Q: The target is a STAS/SEC14 domain-containing protein from an unclassified Dokdonia, possibly just one domain of it: MSIRELKSLEEIETIYHLDIGSVTMFKNYLVTEFKEGVLLDTKNYQYLASLIKDHFEHLDTFGYISNRLNAYAVVPTALMNTEPFNIPKAKVAIVSYNETSKRSSIFESKFYPFKPEIFDNLPNAVAWVTSDELITNC

The starting design is a 64-residue minibinder: NDFFKSAEEVIRLLKEAEDERDDIIDSAKKGKISKAYAKNALEQNRLGVEVLTKELKMFLAEEQ

Computed backbone of the complex, before any changes:
Amino acid sequence: MSIRELKSLEEIETIYHLDIGSVTMFKNYLVTEFKEGVLLDTKNYQYLASLIKDHFEHLDTFGYISNRLNAYAVVPTALMNTEPFNIPKAKVAIVSYNETSKRSSIFESKFYPFKPEIFDNLPNAVAWVTSDELITNC
Amino acid sequence: NDFFKSAEEVIRLLKEAEDERDDIIDSAKKGKISKAYAKNALEQNRLGVEVLTKELKMFLAEEQ
Repeated sequence: MSIRELKSLEEIETIYHLDIGSVTMFKNYLVTEFKEGVLLDTKNYQYLASLIKDHFEHLDTFGYISNRLNAYAVVPTALMNTEPFNIPKAKVAIVSYNETSKRSSIFESKFYPFKPEIFDNLPNAVAWVTSDELITNC
Repeated sequence: NDFFKSAEEVIRLLKEAEDERDDIIDSAKKGKISKAYAKNALEQNRLGVEVLTKELKMFLAEEQ
């Protein structure tokens, strides 16, 4: 299910349509919906970091949802050595719709300086990233 | 290096990388994932192994 199927257009602040897919911005969270089979790299995440800074730098926390309607891959070092966001802490959720994508997301997460929560449906991920729970595993 | 805590952790992650690679190949053969995704997931896996191998070498050098 796409975020645009779950949420009304009135709740959306901005939609970015990129070569790799879409980034939908809400008041305190974003949703990425990238294209099948892309390989995301450091340059892609640096641009995403600039969008997050533009929208969320005044918040204490924000939500980041990777809604993987389409399966794609990430260069492991894209976020390892970059503080991607000199900004508030994020609750990071990954939504996976099959076991192979889920397993790959778990392995991919070993290369992140944060620990995403893995979901199998978008509504639960939205509920989690917008909750008042602690957002890091420090 | 604060990212990985020990050589033992890195060795375990290398074993996990092998299992993931085998799953990607099997899933592609069964048509559960696209060829485009499988190609890039295998590249992601290869690059991850490169990172882990470098880290293992660093840990083993520190034990000297």

How does it sit on the target?

A: The binder's first helix runs along target T100, R103, S104, F107 and K110. Its second covers target G37, L39, A71 through P76, M80 and F111. In the binder's loops, F3 and F4 rest on target M80 and F111, while I33 and S34 meet target T100 and E36 respectively. These structures, like every change in binding, are predictions rather than measurements.

Q: With that as the working design, should the swap L13Y make it bind worse?

A: No, it should bind about the same. Leucine and tyrosine at this first-helix position both lie against target K110. Binder E16 gains a salt bridge to that lysine and binder E20 reaches target R103, without evident benefit. L13 stays.

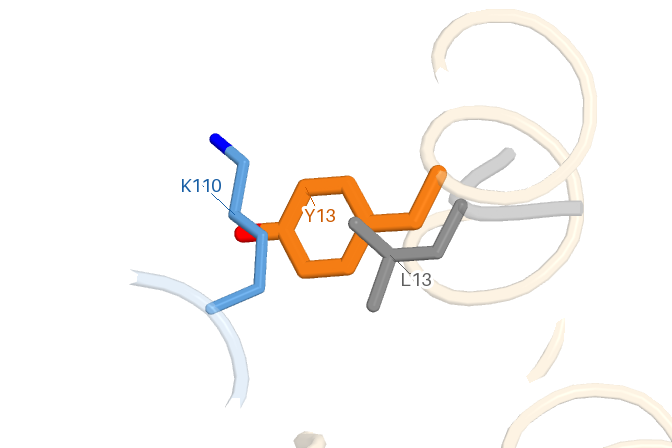
L13Y beside target K110, with the old side chain in gray, the new one in orange and the target in blue. Each close-up shows one of several predicted models, with close polar atoms joined by dashes; the text goes by what most predictions agree on, which may be fewer bonds.

Q: Does F3W together with D23S favour binding or disfavour it?

A: The prediction disfavours it. The loop tryptophan keeps the phenylalanine's contacts and adds a hydrogen bond to target F111's backbone. In the first helix, serine hydrogen-bonds to target R103 but gives up aspartate's salt bridge there and its bond to target T100. Binder E20 takes up a bridge to R103, losing its bond to target S104 and contact with F107. Losing the aspartate may be the cost, but neither swap is isolated, and both are dropped.

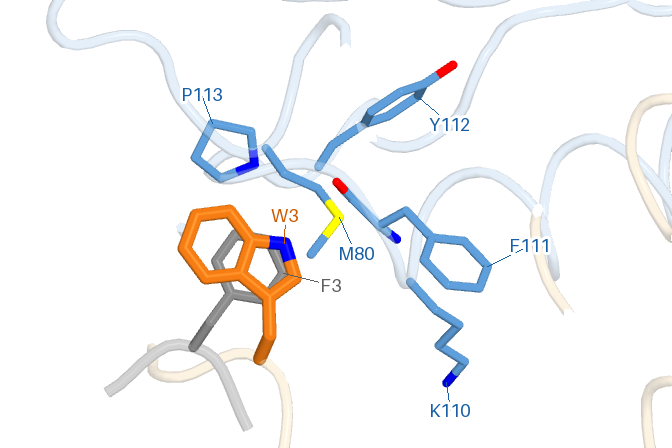
F3W with target M80, K110, F111, Y112 and P113.

Q: What is the net effect of L52M?

A: A predicted net loss. Leucine in the second helix touches target F111, and methionine reaches F107 as well, while binder S27 stops packing against target T100. The extra reach may not repay the cost of ordering a more flexible chain. L52 stays.

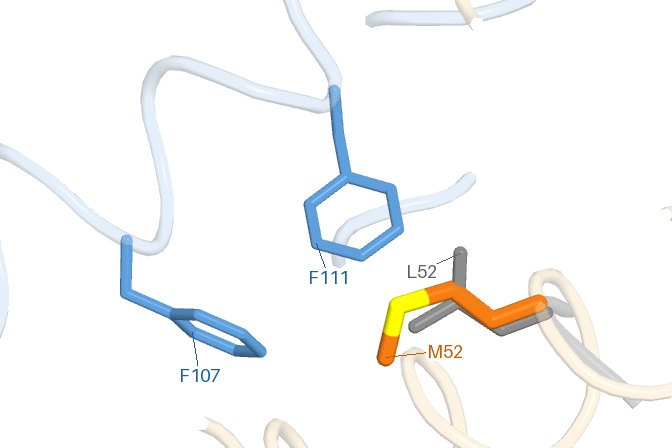
L52M with target F107 and F111.

Q: Could E43I give the binder a tighter hold?

A: No, the modelled hold stays similar. Either side chain at this second-helix position only grazes target L39, so a hydrophobic one probably has little to bury. E43 remains.

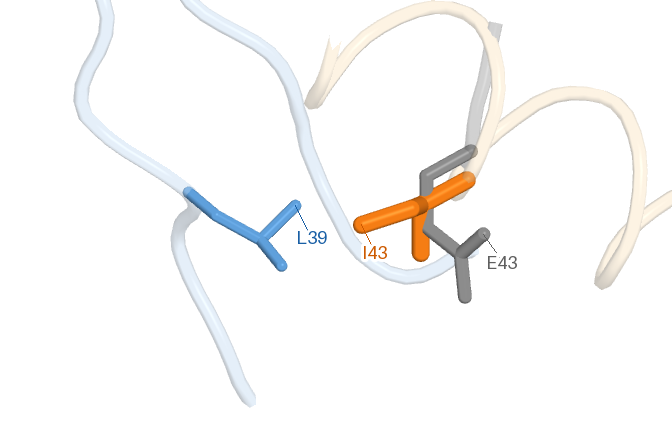
E43I near target L39.

Q: How would you summarise the step combining L13D and S34N?

A: Greatly reduced binding is predicted, and neither swap is kept. Beforehand, binder L13 leans on target K110 and binder S34 hydrogen-bonds to target E36. The variant cannot be placed reliably on the target, so there are no new contacts to explain the loss or divide the blame.

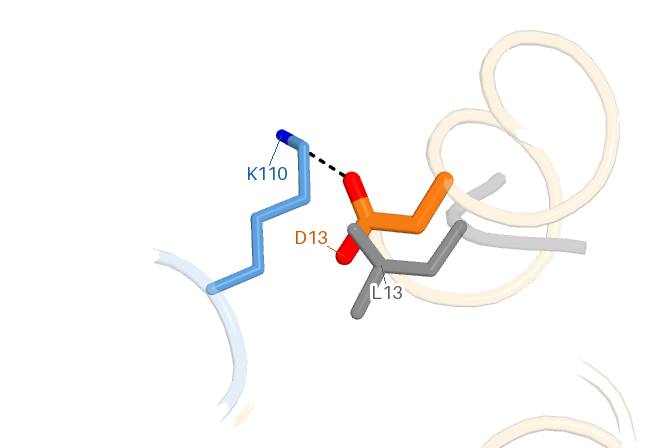
The L13D site with target K110.

Q: What happens if we go with L47P?

A: Binding is expected to weaken. Leucine covers target V75 and P76, whereas proline reaches only P76 and may also strain the second helix. Binder Y37 gains a hydrogen bond to target S101, but binder S27 loses its packing against target T100. L47 stays.

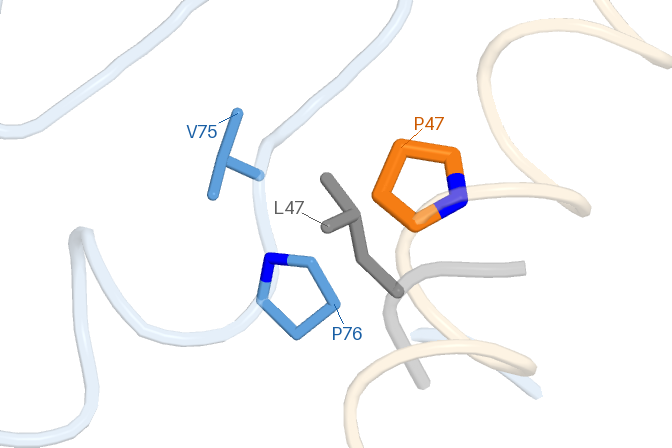
L47P with target V75 and P76.

Q: Should F3M bind worse than the working design?

A: No, it should be about level. Phenylalanine touches target M80, F111, Y112 and P113, and methionine keeps only M80. The ring's broader footprint apparently adds little, though the working design retains F3.

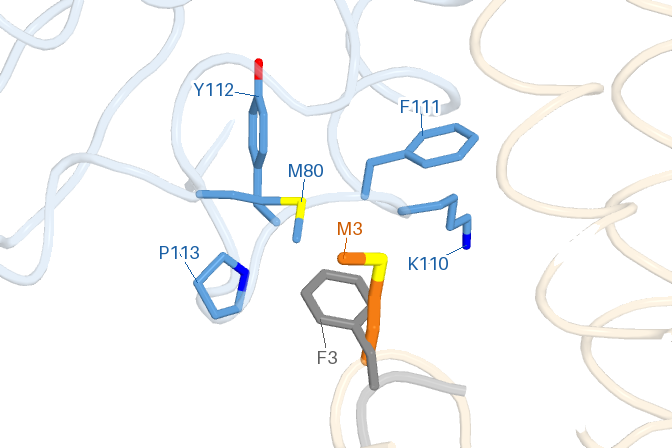
F3M with target M80 and K110 through P113.

Q: Is I33L favourable or unfavourable?

A: Unfavourable, as computed. Both loop side chains touch target T100, but with leucine, binder S27 no longer nestles against that threonine. Isoleucine's branching near the backbone may fit this corner better, and it stays.

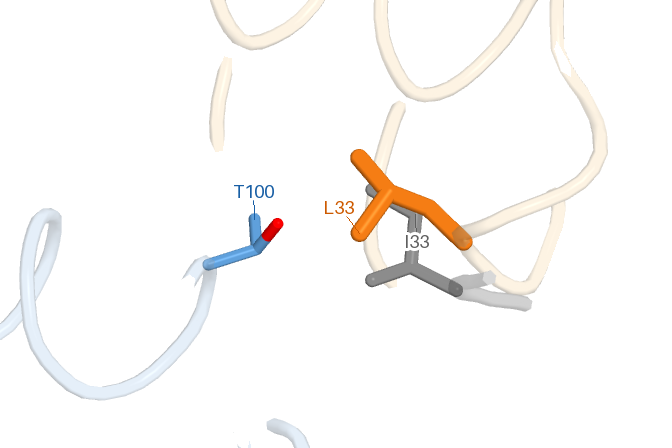
I33L beside target T100.

Q: What is the net result of D2H with E20N?

A: A net gain in predicted binding. Loop position 2 has no lasting target contact either way. In the first helix, asparagine keeps glutamate's hydrogen bond to target S104 and contact with F107, though it no longer packs against S104. A neutral amide may be easier to bury beside that ring, but the step does not separate the swaps. Both enter the working design.

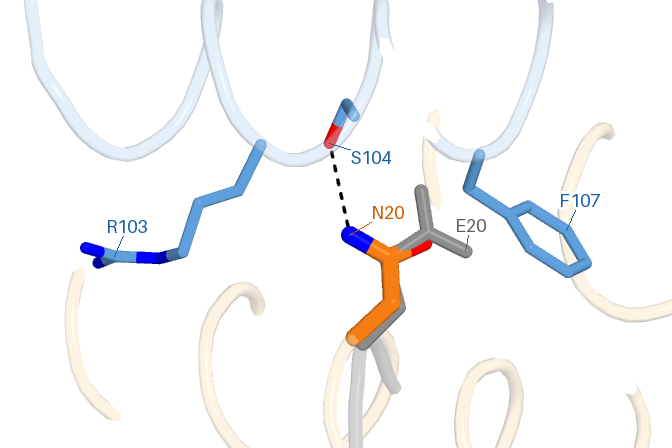
E20N with target R103, S104 and F107.

Q: Could N40Q tighten the hold?

A: Yes, a tighter hold is predicted. Asparagine in the second helix hydrogen-bonds to target G37's backbone and touches L39. Glutamine loses the bond but lies against both residues, and binder Y37 gains contact with target S101. The longer chain seems to fit more snugly, and Q40 is carried forward.

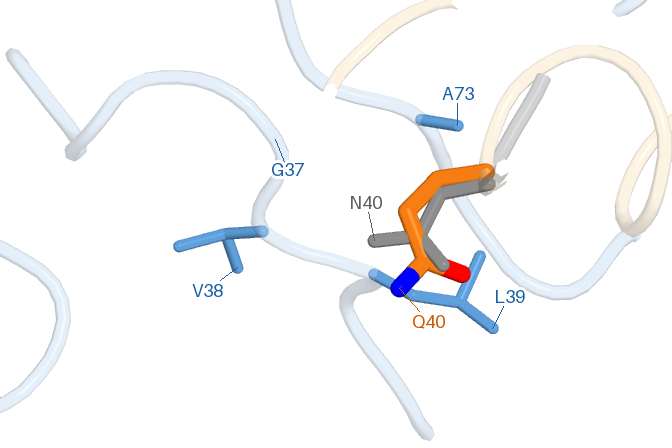
N40Q with target G37, V38, L39 and A73.

Q: In brief, what does E16M do?

A: It enhances computed binding. Glutamate in the first helix only brushes target K110, while methionine settles on target F107, plausibly a good partner for a nonpolar chain. Binder N20 trades its bond to target S104 for packing and a backbone hydrogen bond at target R103. Binder D23 also closes onto target T100, and binder Q44 leaves target E108. M16 joins the working design.

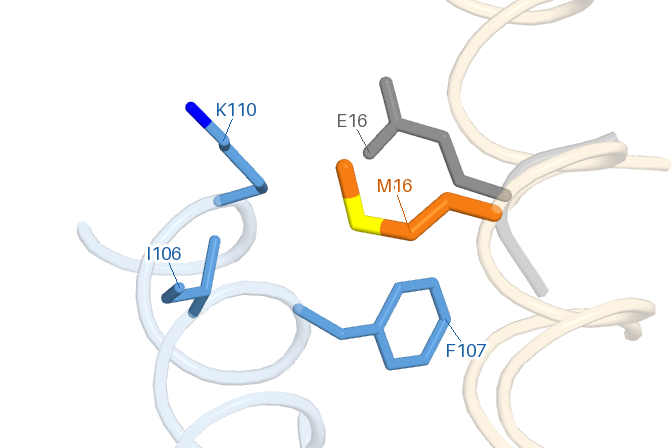
E16M with target I106, F107 and K110.

Q: And if we go with I24L?

A: Predicted binding is roughly unchanged. Both first-helix side chains skim target T100 and S104. Binder M16 gains target K110, and binder N20 and Q44 engage target S104, but N20 leaves target R103 and binder D23 loses its bond to target T100. These shifts may cancel out. I24 stays.

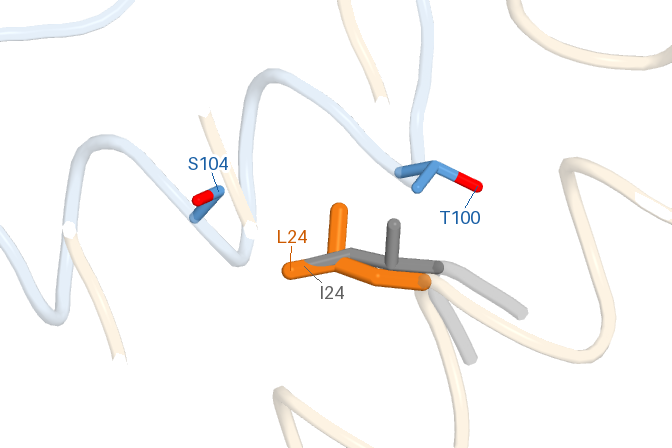
I24L near target T100 and S104.

Q: Should A38G with V51I bind worse?

A: No, about the same is expected. Both sit in the second helix, where position 38 makes no steady contact before or after. Position 51 keeps target F111 and exchanges M80 for T77, while binder Q44 gains a hydrogen bond to target E108. It looks like an even trade, and neither swap is adopted.

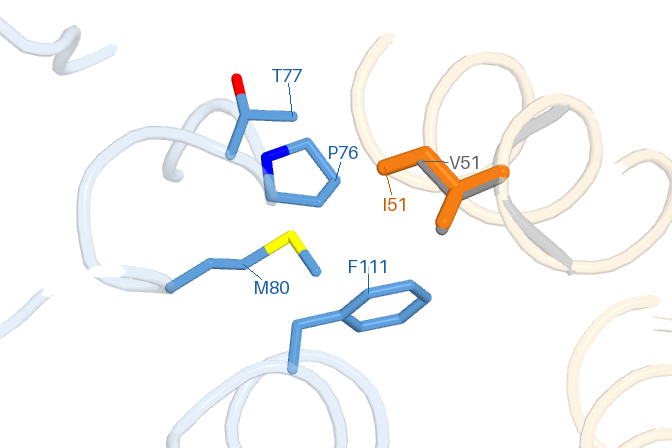
V51I with target P76, T77, M80 and F111.

Q: Does pairing D23H with G48M favour binding or disfavour it?

A: It strongly disfavours it in the prediction. Histidine keeps aspartate's packing and its bond to target T100, but loses the salt bridge to target R103. Glycine in the second helix scarcely meets target P76, F107 and F111, whereas methionine presses on these and E108. Binder N20 comes off target R103, and binder S27 loses packing at target T100. Lost charge pairing, crowding or both could be responsible. The pair is dropped.

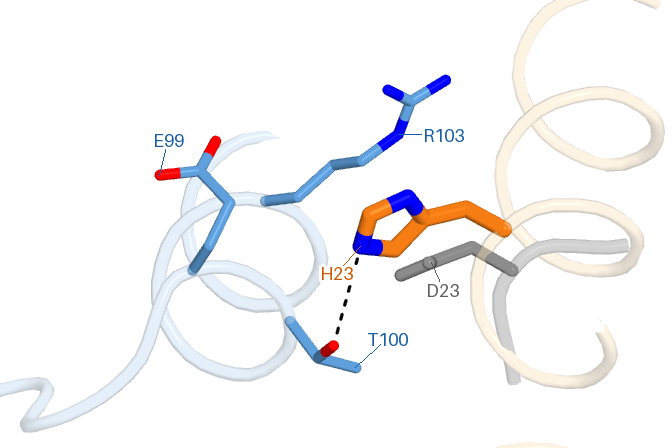
D23H with target E99, T100 and R103.

Q: What is the net effect of L13V plus Y37I?

A: A large predicted loss. Valine keeps target K110 and adds F107. In the second helix, tyrosine spans target A71, Y72 and S101, but isoleucine reaches only A71. Binder D23 and S27 lose contacts with target T100, although binder M16 gains target K110 and binder Q44 bonds to target E108. The missing ring is a plausible cause, but valine may contribute. Neither is kept.

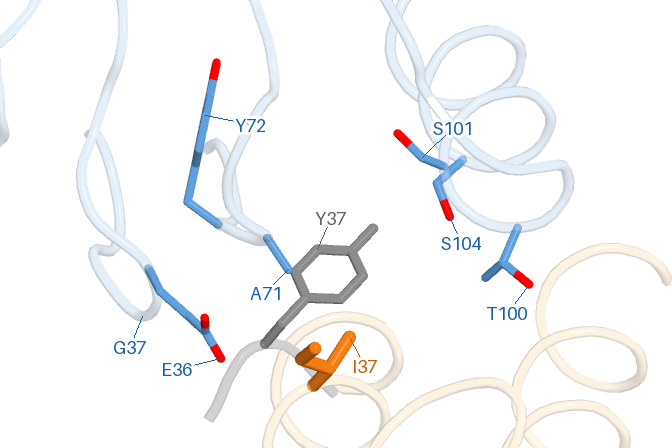
Y37I with target residues including A71, Y72, T100 and S101.

Q: Could A17R give a tighter hold?

A: No, the modelled hold is far looser. Both side chains meet target F107 from the first helix, but arginine probably brings too much bulk and charge for the space. Binder N20 loses target R103 and binder D23 stops packing against target T100, though binder Y37 gains a bond to target S104. A17 stays.

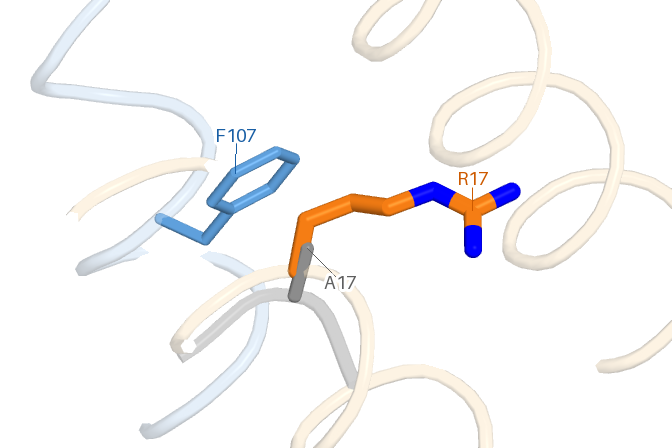
A17R beside target F107.

Q: How would you sum up M16K with Y37F?

A: Reduced binding is predicted. Lysine gives up methionine's contact with target F107 and finds no steady partner. Phenylalanine retains tyrosine's contacts with target A71, Y72 and S101. Binder N20 moves from target R103 to F107, binder D23 loses its bond to target T100, and binder Q44 touches target E108. Losing methionine seems the likelier cause, though tyrosine's hydroxyl could matter too. Both swaps are set aside.

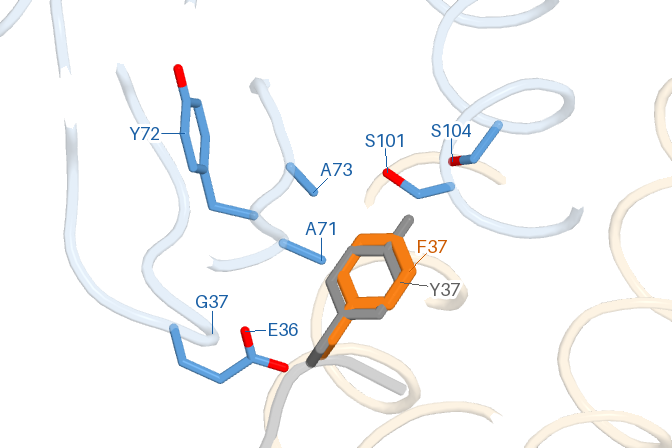
Y37F with target residues including A71, Y72, S101 and S104.

Q: Which design comes out best overall?

A: The one carrying D2H, E16M, E20N and N40Q. It is predicted to bind far better than the start, with a confidently modelled interface. Its sequence is: NHFFKSAEEVIRLLKMAEDNRDDIIDSAKKGKISKAYAKQALEQNRLGVEVLTKELKMFLAEEQ

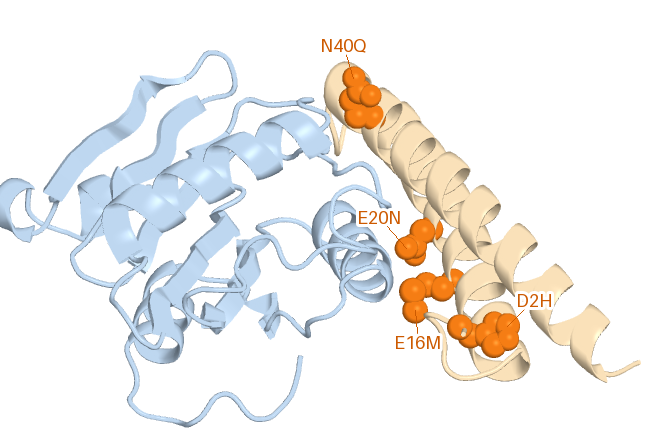
The whole final complex, with the target in pale blue, the binder in pale orange and side chains that differ from the start as orange spheres.

Q: So what does this target want from a binder?

A: The predictions favour nonpolar cover for target F107 and F111 and for the patch at V75 and P76. On the binder, that means methionine at 16, a small alanine at 17, and leucines at 47 and 52. Around target T100 and R103, they favour binder I33 and, on the evidence of paired swaps, a neutral amide at 20 and aspartate at 23. Glutamine at binder 40 suits target G37 and L39, and tyrosine at 37 appears to suit target A71 and Y72. Binder S27 and Q44 supply hydrogen bonds to target T100 and the V74 backbone, though neither is varied.

The swaps tried at binder 24, 43 and 51 appear to matter little, as do F3M and L13Y. The predictions argue against arginine at 17, proline at 47, methionine at 52 and leucine at 33, and less certainly against aspartate at 13, lysine at 16 or bulk at 48. Several designs with weaker predicted binding also lose the packing of binder S27 on target T100, so a new contact is best judged alongside whatever shifts elsewhere.